# Shaping a minibinder interface for an Atheliaceae BTB domain-containing protein

Target, a BTB domain-containing protein from Atheliaceae: MSSPTSTTFDFPDTESTGGIPPSRTPSPAPTFNSRHYTRDDVAVFKVVNQLFRINRTLLDKETDMIPHGEDPIELTNIKPEDFEILLDYLTLGTRYDKKPFTVVDWASVITVSSIYGMQRVLNVACKSVMDQQKAFFDQQNPQSNGSCAGAGFDRATCGLYFLIREKGTVNHLGTY

Starting design, a 64-residue minibinder: SEEKDEFLEFVHAYLKIEKAFGFSKAERRKIALEGIKYTLRKFGAEELFNEEFKRRFEELVEEV

A model of the two together, with the target as the first chain:
């Protein structure tokens, strides 16, 4: 906490040490780390008939759409199973038991992240589904390119694949 | 078989994603069936679309 001025003579305007002369450089006082000094912002969320008590900053860092209010804060239009997987993703990046997410787990993440506008999470989950799909179909027939463009277009399979790849690009959304 | 189970996992995931993107149950069922049949034909595995598979598929449609 030494003075940053270029002047070498000390001013007594530095913090008083209660009559102890500042005959040595004191250790600087610690500071709060700007990235990793968070306070708990614990909230209770009700999803159907399950309660989740979490630090809501896990959600709020990804979106502004999580409602505020008195506990319990009800989250509608989602299932507790899907919310649980989303929280696992946000806290661990994997399932709670540390196994990689299955494609159905990523679908749970897509479901909740799309409802609450968590675009970064939605992008990761959609890419993960596409990567797992490619690996699975490549395993079944290594000569097959798996490309919908290389086969006659099957609107159901190719459309959903392109929809996921484009993160909801609308060519097949409900307008068949 | 383990291959059938893994394929049904993708069907399950797609049904959930279709719902998340606003497709009705009837639309989701129709789209998924067409995708299943196309995929099984493409890989020469149409024998997987048997009565047990259909039963498990219909359970997924209702569950999702």
């Amino acid at each position: 906490m030494s003075s940053p001025t270029s002047t070498t003579f000390d001013f007594p305007d530095t913090e008083s040490t209660g009559g102890i002369p500042p005959s040595r450089t004191p250790s600087p006082a610690p500071t709060f780390n700007s990235r990793h000094y968070t306070r708990d912002d614990v909230a209770v969320f009700k999803v159907v008939n399950q309660l989740f008590r979490i630090n809501r900053t896990l959600l709020d860092k990804e979106t502004d759409m999580i409602p505020h209010g008195e506990d319990p804060i009800e989250l509608t239009n989602i299932k507790p199973e899907d919310f649980e997987i989303l929280l696992d993703y946000l806290t661990l990046g994997t399932r709670y038991d540390k196994k990689p997410f299955t494609v159905v787990d990523w679908a749970s993440v897509i479901t909740v992240s799309s409802i609450y506008g968590m675009q970064r999470v939605l992008n990761v989950a959609c890419k993960s589904v596409m990567d797992q799909q490619k690996a699975f179909f490549d395993q079944q027939n290594p000569q097959s390119n798996g490309s919908c463009a290389g086969a006659g277009f099957d609107r159901a399979t190719c459309g959903l694949y392109f929809l996921i790849r484009e993160k909801g690009t609308v060519n097949h959304l409900g307008t068949y | 078989s383990e291959e059938k189970d893994e394929f049904l996992e993708f069907v399950h995931a797609y049904l959930k994603i279709e719902k998340a993107f606003g497709f009705s149950k009837a639309e989701r069922r129709k789209i998924a069936l067409e995708g299943i049949k196309y995929t099984l034909r493409k890989f020469g595995a149409e024998e997987l679309f048997n009565e047990e598979f259909k039963r498990r598929f219909e359970e997924l449609v209702e569950e999702v």

The site is mostly helical. Binder helix 1 runs from the target's aromatic F136, past polar Q133, to a hydrophobic stretch around A107, I110, L160 and I164, with charged K79 and D82 nearby. Binder helix 2 meets target F137 and Q140.

All structures and outcomes here are a model's predictions, plausible but untested by experiment. Edits always refer to binder residues.

## Round 1: H12Y + F43W

H12Y + F43W outperforms the starting design in silico and becomes the running best. On helix 1, Y12 rests against target V104 just as histidine does. On helix 2, W43 keeps target F137 and Q140 and trades N141 for F136, while binder E18 loses target L160. The larger indole plausibly covers the aromatic patch better, though neither edit is tested alone.

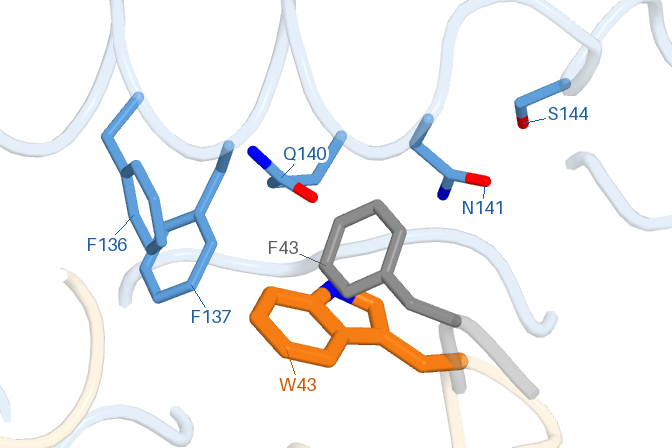
F43W near target F136, F137 and Q140, with the old side chain gray, the new one orange and target residues blue. Throughout, dashed lines are the polar contacts of just the one model drawn; some don't hold up in repeat predictions, and the text doesn't count them.

## Round 2: Y14L + Y38K

Y14L + Y38K underperforms the running best in silico and is dropped. Leucine at binder position 14 lies against target G159, L160 and L163, but cannot make tyrosine's hydrogen bond to Q133. On helix 2, K38 gives up target T157, which binder K42 picks up. Losing the polar partner for Q133 may outweigh the added hydrophobic contact.

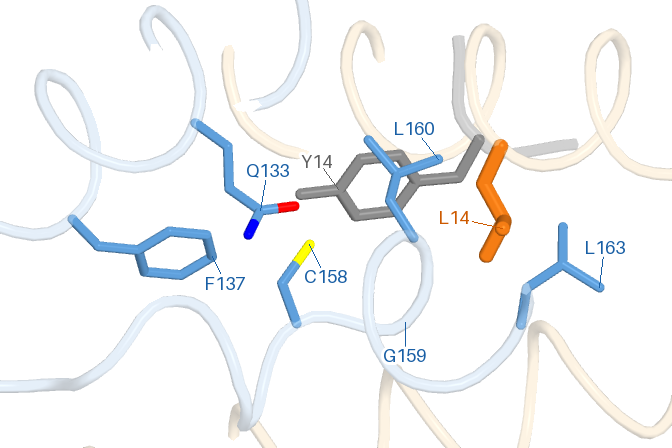
Y14L with target Q133, G159, L160 and L163.

## Round 3: E3L + F7L + A20G + K42R

With E3L + F7L + A20G + K42R, the design underperforms in silico, so nothing carries forward. Binder L3 adds target F136, but L7 only grazes it, whereas F7 meets both F136 and F137. G20 loosens the contact with target T111, and R42 merely brushes target N141 and S144. Despite new backbone hydrogen bonds elsewhere, thinner packing and a flexible glycine in helix 1 are likely costs.

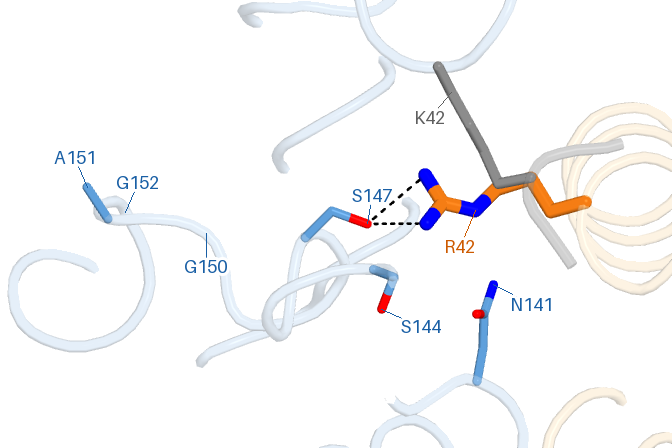
K42R beside target N141 and S144.

## Round 4: E6Q + F10L + K42H

E6Q + F10L + K42H underperforms in silico and is set aside. The binder shifts, and positions 6, 7 and 10 all leave target F136. Q6 moves to target F153, while L10 keeps target V103 but exchanges Q132 and Q133 for T157 and L160. Position 42 has no lasting partner either way. The start of helix 1 appears to lose its seating.

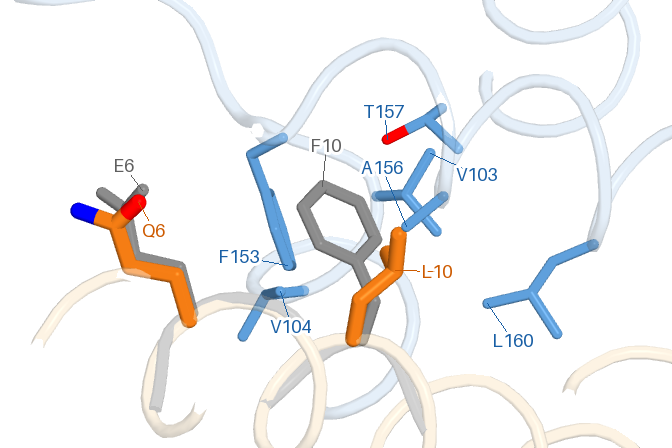
F10L and E6Q with target V103, F153, T157 and L160, the old binder overlaid on the new pose.

## Round 5: Y14N + E18W + F23V

In silico, Y14N + E18W + F23V outperforms the running best and replaces it. Binder N14 preserves the hydrogen bond to target Q133 with a much smaller side chain, giving up L160. W18 touches target L163, as the glutamate does, and loop residue V23 lets go of target L163 and K167. Binder F10 gains target F137. A compact amide may suit Q133 well, but the credit belongs to the combination.

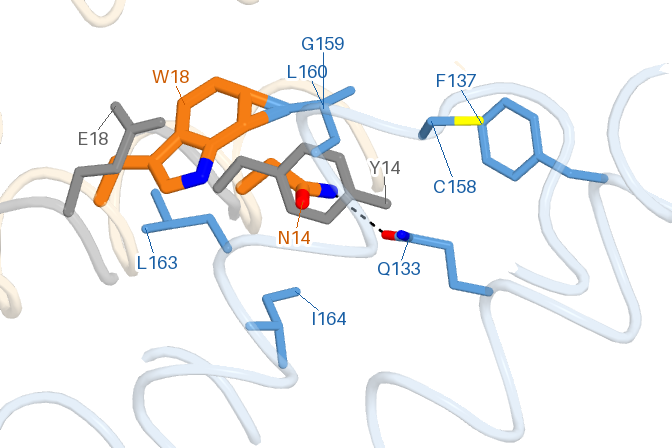
Y14N and E18W among target Q133, L160 and L163.

## Round 6: F7G + F10R + F21Q

F7G + F10R + F21Q underperforms by a wide margin in silico and is discarded. The model cannot place this variant reliably, so its contacts are unknown. In the running best, F7 and F10 both cover target F136 and F137, and F21 meets target I110. Removing these rings probably strips hydrophobic support from both ends of helix 1.

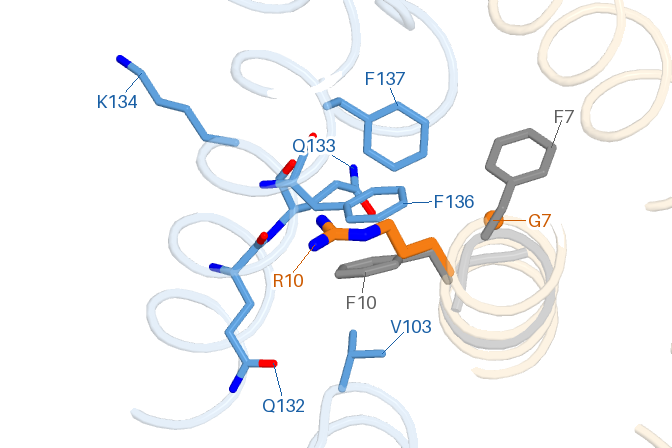
F10R and F7G superimposed on the earlier pose, near target Q133, F136 and F137.

## Round 7: A13M + F21Y + Y38F

The A13M + F21Y + Y38F variant heavily underperforms in silico and is not kept. No trustworthy placement emerges. Binder A13 sits against target V103 and V104, where methionine may not fit, and Y21 would bring a hydroxyl toward the nonpolar target I110. Y38 has no stable contact beforehand. Crowding on helix 1 is a reasonable guess.

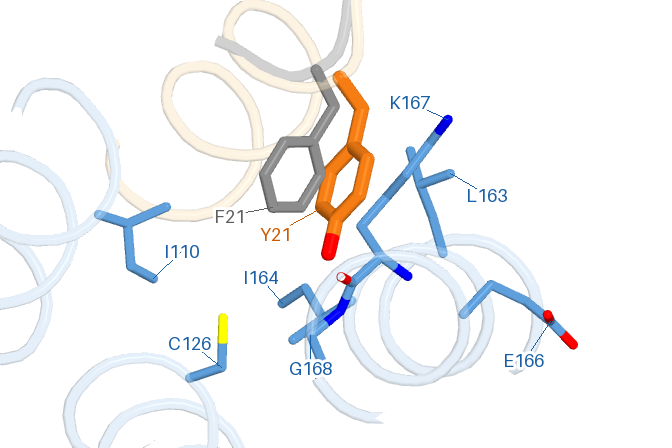
F21Y placed on the earlier pose, with target I110, L163, I164 and K167.

## Round 8: K4R + F10Q + W18K + I31M

K4R + F10Q + W18K + I31M outperforms the running best in silico, and all four edits carry forward. Binder Q10 trades phenylalanine's broad packing for a hydrogen bond to target Q133, while retaining F136. K18 leaves target L163, bonds to the backbone of C158 and lies along G159 and L160. M31 on helix 2 reaches target G159; R4 stays out of the interface.

The pose shifts, bringing binder I17, F21 and Y38 onto target L160, L163 and R155, respectively. Long, flexible side chains seem to suit the target loop at C158 and G159, although no edit is isolated.

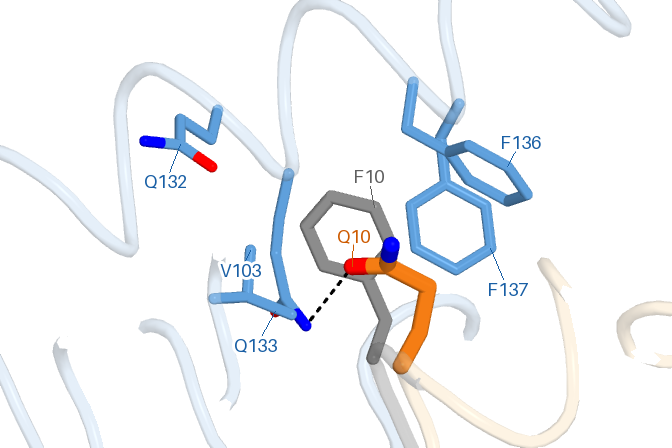
F10Q with target V103, Q133 and F136.

## Round 9: Q10R + N14Y + V23F + I36V

Q10R + N14Y + V23F + I36V greatly underperforms the new running best in silico and is dropped. Binder Q10 and N14 both hydrogen-bond to target Q133, and N14 also bonds to the target's T157 backbone. Their replacements lose these bonds and lean on target L160 in a shifted pose. F23 and V36 find no steady partner. The bulkier residues probably cannot reproduce the amides' geometry.

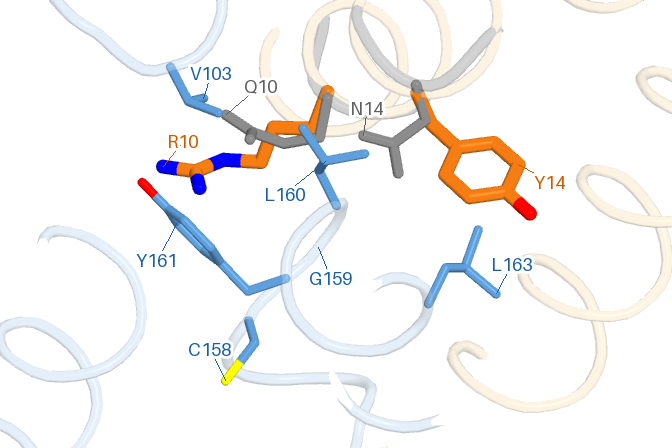
Q10R and N14Y near target L160 and L163, with the old binder aligned to the new pose.

## Round 10: Q10E + K18E + M31P

In silico, Q10E + K18E + M31P underperforms severely, leaving the running best unchanged. Binder E10 still bonds to target Q133, but E18 loses the target loop entirely, and P31 leaves target G159. The pose shifts. Glutamate cannot donate a hydrogen bond to a backbone carbonyl as lysine can, and proline may distort helix 2, so either could contribute.

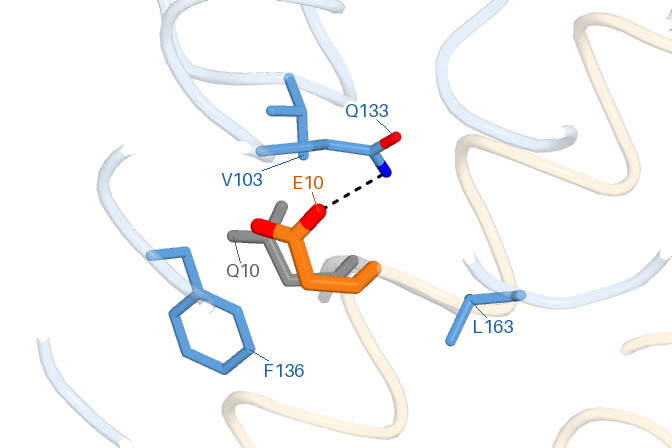
Q10E beside target V103, Q133 and F136.

## Round 11: F21A + M31I

F21A + M31I underperforms in silico and is not adopted. Binder F21 nestles among target I110, L122, L163, I164 and K167, a largely hydrophobic pocket that a methyl group is too small to fill. I31 only skims target A156. As the binder shifts, K18 loses its bond to target C158, so both pocket and loop appear less well held.

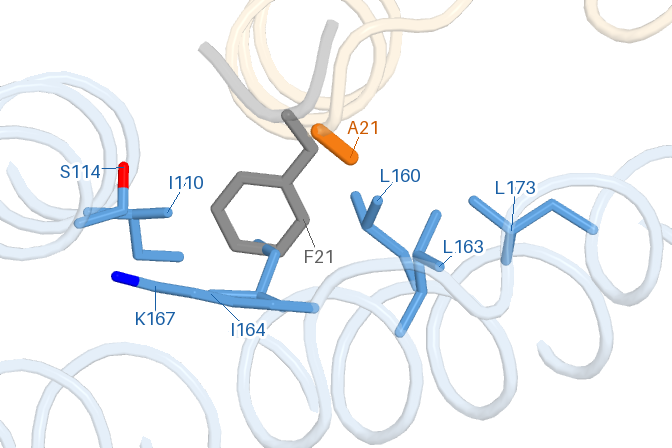
F21A with target I110, L163, I164, K167 and L173.

## Round 12: Q10G + F21M

Q10G + F21M underperforms substantially in silico and is rejected. The binder adopts a different pose: G10 has no side chain to offer target Q133, and M21 sits outside the pocket, against target H172 and L173. Altering two well-separated anchors together may leave helix 1 without a defined register.

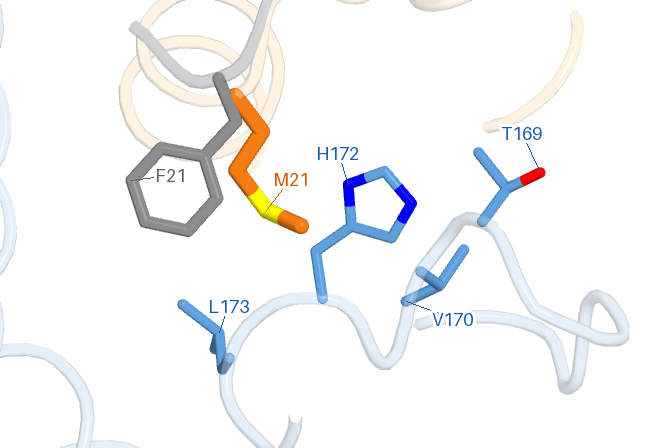
F21M near target H172 and L173, the old binder superimposed on the new pose.

## Round 13: Q10D + N14Y + K18L + W43F

The running best stays, as Q10D + N14Y + K18L + W43F underperforms it by a large margin in silico. The binder docks differently, with D10, L18 and F43 all lacking stable contacts and Y14 resting on target L163. The edited positions lose their hydrogen bonds to target Q133, T157 and C158, which suggests that this polar network helps set the orientation.

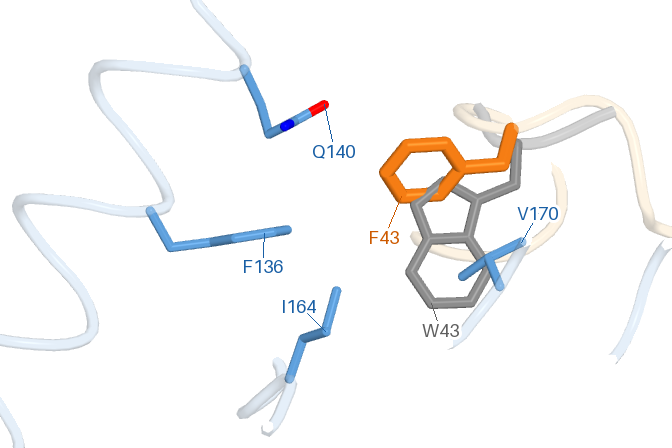
W43F with target F136, Q140, I164 and V170, the old binder overlaid on the new pose.

## Round 14: Q10S + I17V

Q10S + I17V strongly underperforms in silico and is dropped. Binder S10 still bonds to target Q133, and V17 keeps its hydrophobic neighbours except target V129. Elsewhere, binder E6 loses target F136, F7 loses target F137, and N14 loses its bond to Q133. Side-chain length seems to matter even when the chemistry is similar.

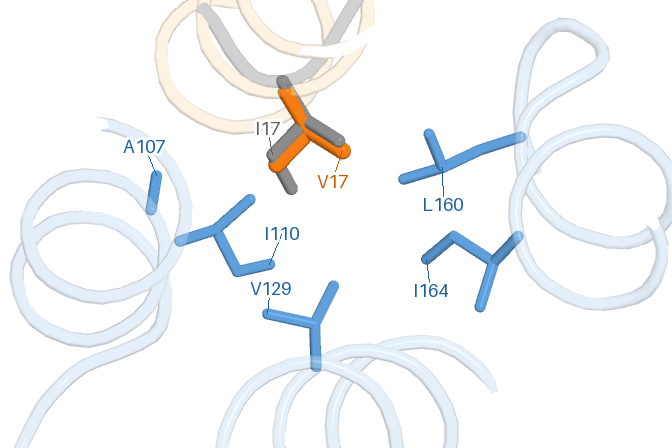
I17V among target A107, I110, V129, L160 and I164.

## Round 15: K16E + M31V

With K16E + M31V, the design underperforms sharply in silico, and neither edit is kept. Binder K16 forms a salt bridge with target D82, despite lying near the target's positive K79. E16 gives that up and hydrogen-bonds to target T111 in a shifted pose. The shorter V31 loses target G159, and binder K18 loses its bond to target C158. Charge reversal and loop release are both plausible causes.

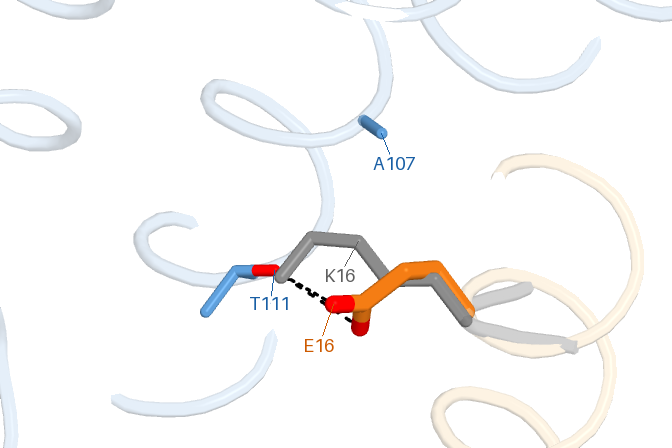
K16E near target A107 and T111, with the old binder aligned to the new pose.

## Round 16: N14M + T39K + W43F

N14M + T39K + W43F greatly underperforms in silico and is set aside. Binder M14 touches target Q133 and L160 but makes none of asparagine's hydrogen bonds. On helix 2, K39 loses threonine's contact with target F137 and its bond to the A156 backbone, while F43 retains only target Q140. Polar anchoring and aromatic coverage probably suffer together.

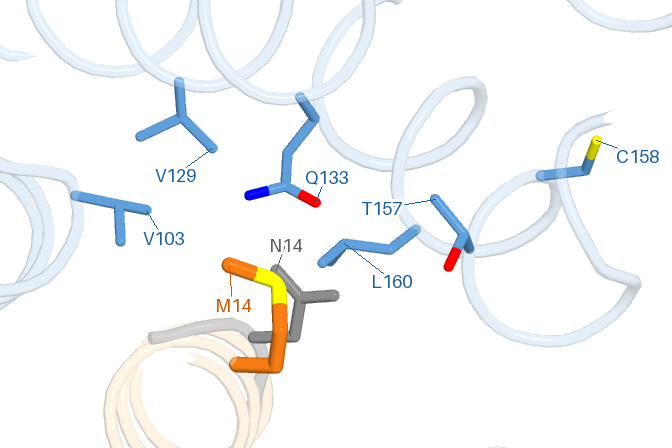
N14M with target Q133, T157 and L160.

## Round 17: K16E + I17N + I36T

In silico, K16E + I17N + I36T underperforms drastically and is discarded. The model gives no dependable pose, so any explanation rests on the old contacts. Binder E16 would face the like-charged target D82, and N17 would put an amide among target I110, V129 and I164. Binder I36 only brushes target C158, so its contacts explain little.

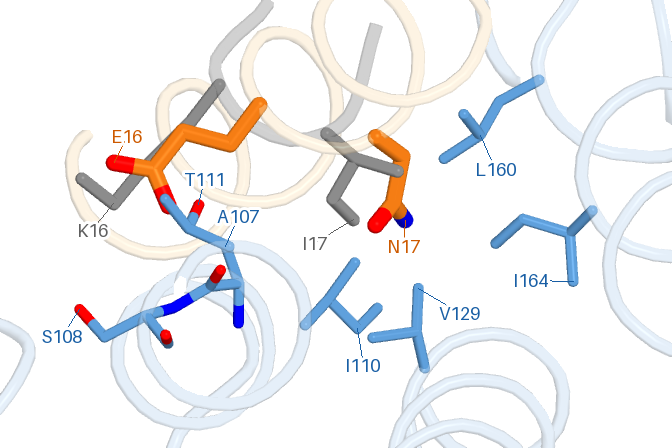
I17N and K16E mapped onto the earlier pose, near target A107, I110, V129 and I164.

## Round 18: N14L + K16R + K18L + W43Y

N14L + K16R + K18L + W43Y underperforms by a wide margin in silico and is not carried forward. Binder R16 preserves the salt bridge to target D82, but the overall pose is different. L14 leaves target Q133 for a spot among L160, Y161 and I164, and binder L18 disengages. Y43 moves from the aromatic patch to target C148, R155 and A156. The salt bridge alone apparently cannot hold the orientation.

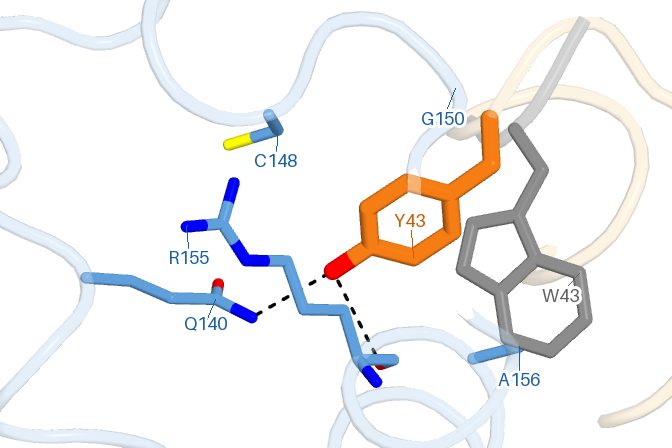
W43Y with target Q140, C148, R155 and A156, the old binder overlaid on the new pose.

## The overall best design

The best design comes from round 8 and far outperforms the start in silico. It carries K4R + F10Q + H12Y + Y14N + E18K + F23V + I31M + F43W, accumulated in rounds 1, 5 and 8.

Final sequence: SEERDEFLEQVYANLKIKKAFGVSKAERRKMALEGIKYTLRKWGAEELFNEEFKRRFEELVEEV

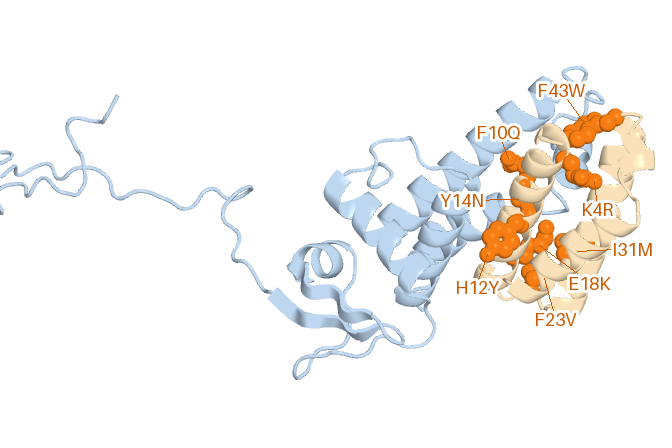
The final complex, with the target pale blue, the binder pale orange and side chains that differ from the start as orange spheres.

## What this target wants from a binder

Every round combines edits, so individual preferences are inferences. The predictions favor a helix 1 with a polar centre between hydrophobic anchors. Binder Q10 and N14 present amides to target Q133, with N14 also bonding to the T157 backbone. On one side, binder F7 and, from helix 2, T39 and W43 cover the target's F136 and F137 patch. On the other, binder I17 and F21 fill the hydrophobic surface around target I110 and I164.

The predictions also favor a positive binder residue 16 facing target D82, and the long side chains of binder K18 and M31 against the target's C158 and G159 loop. Alanine remains at binder positions 13 and 20, close against the target helix.

They disfavor combinations that shrink the anchors at binder positions 7, 17, 21 and 43 or make them more polar, reverse the charge at 16 or 18, replace the paired amides, or put glycine or proline into the interface helices.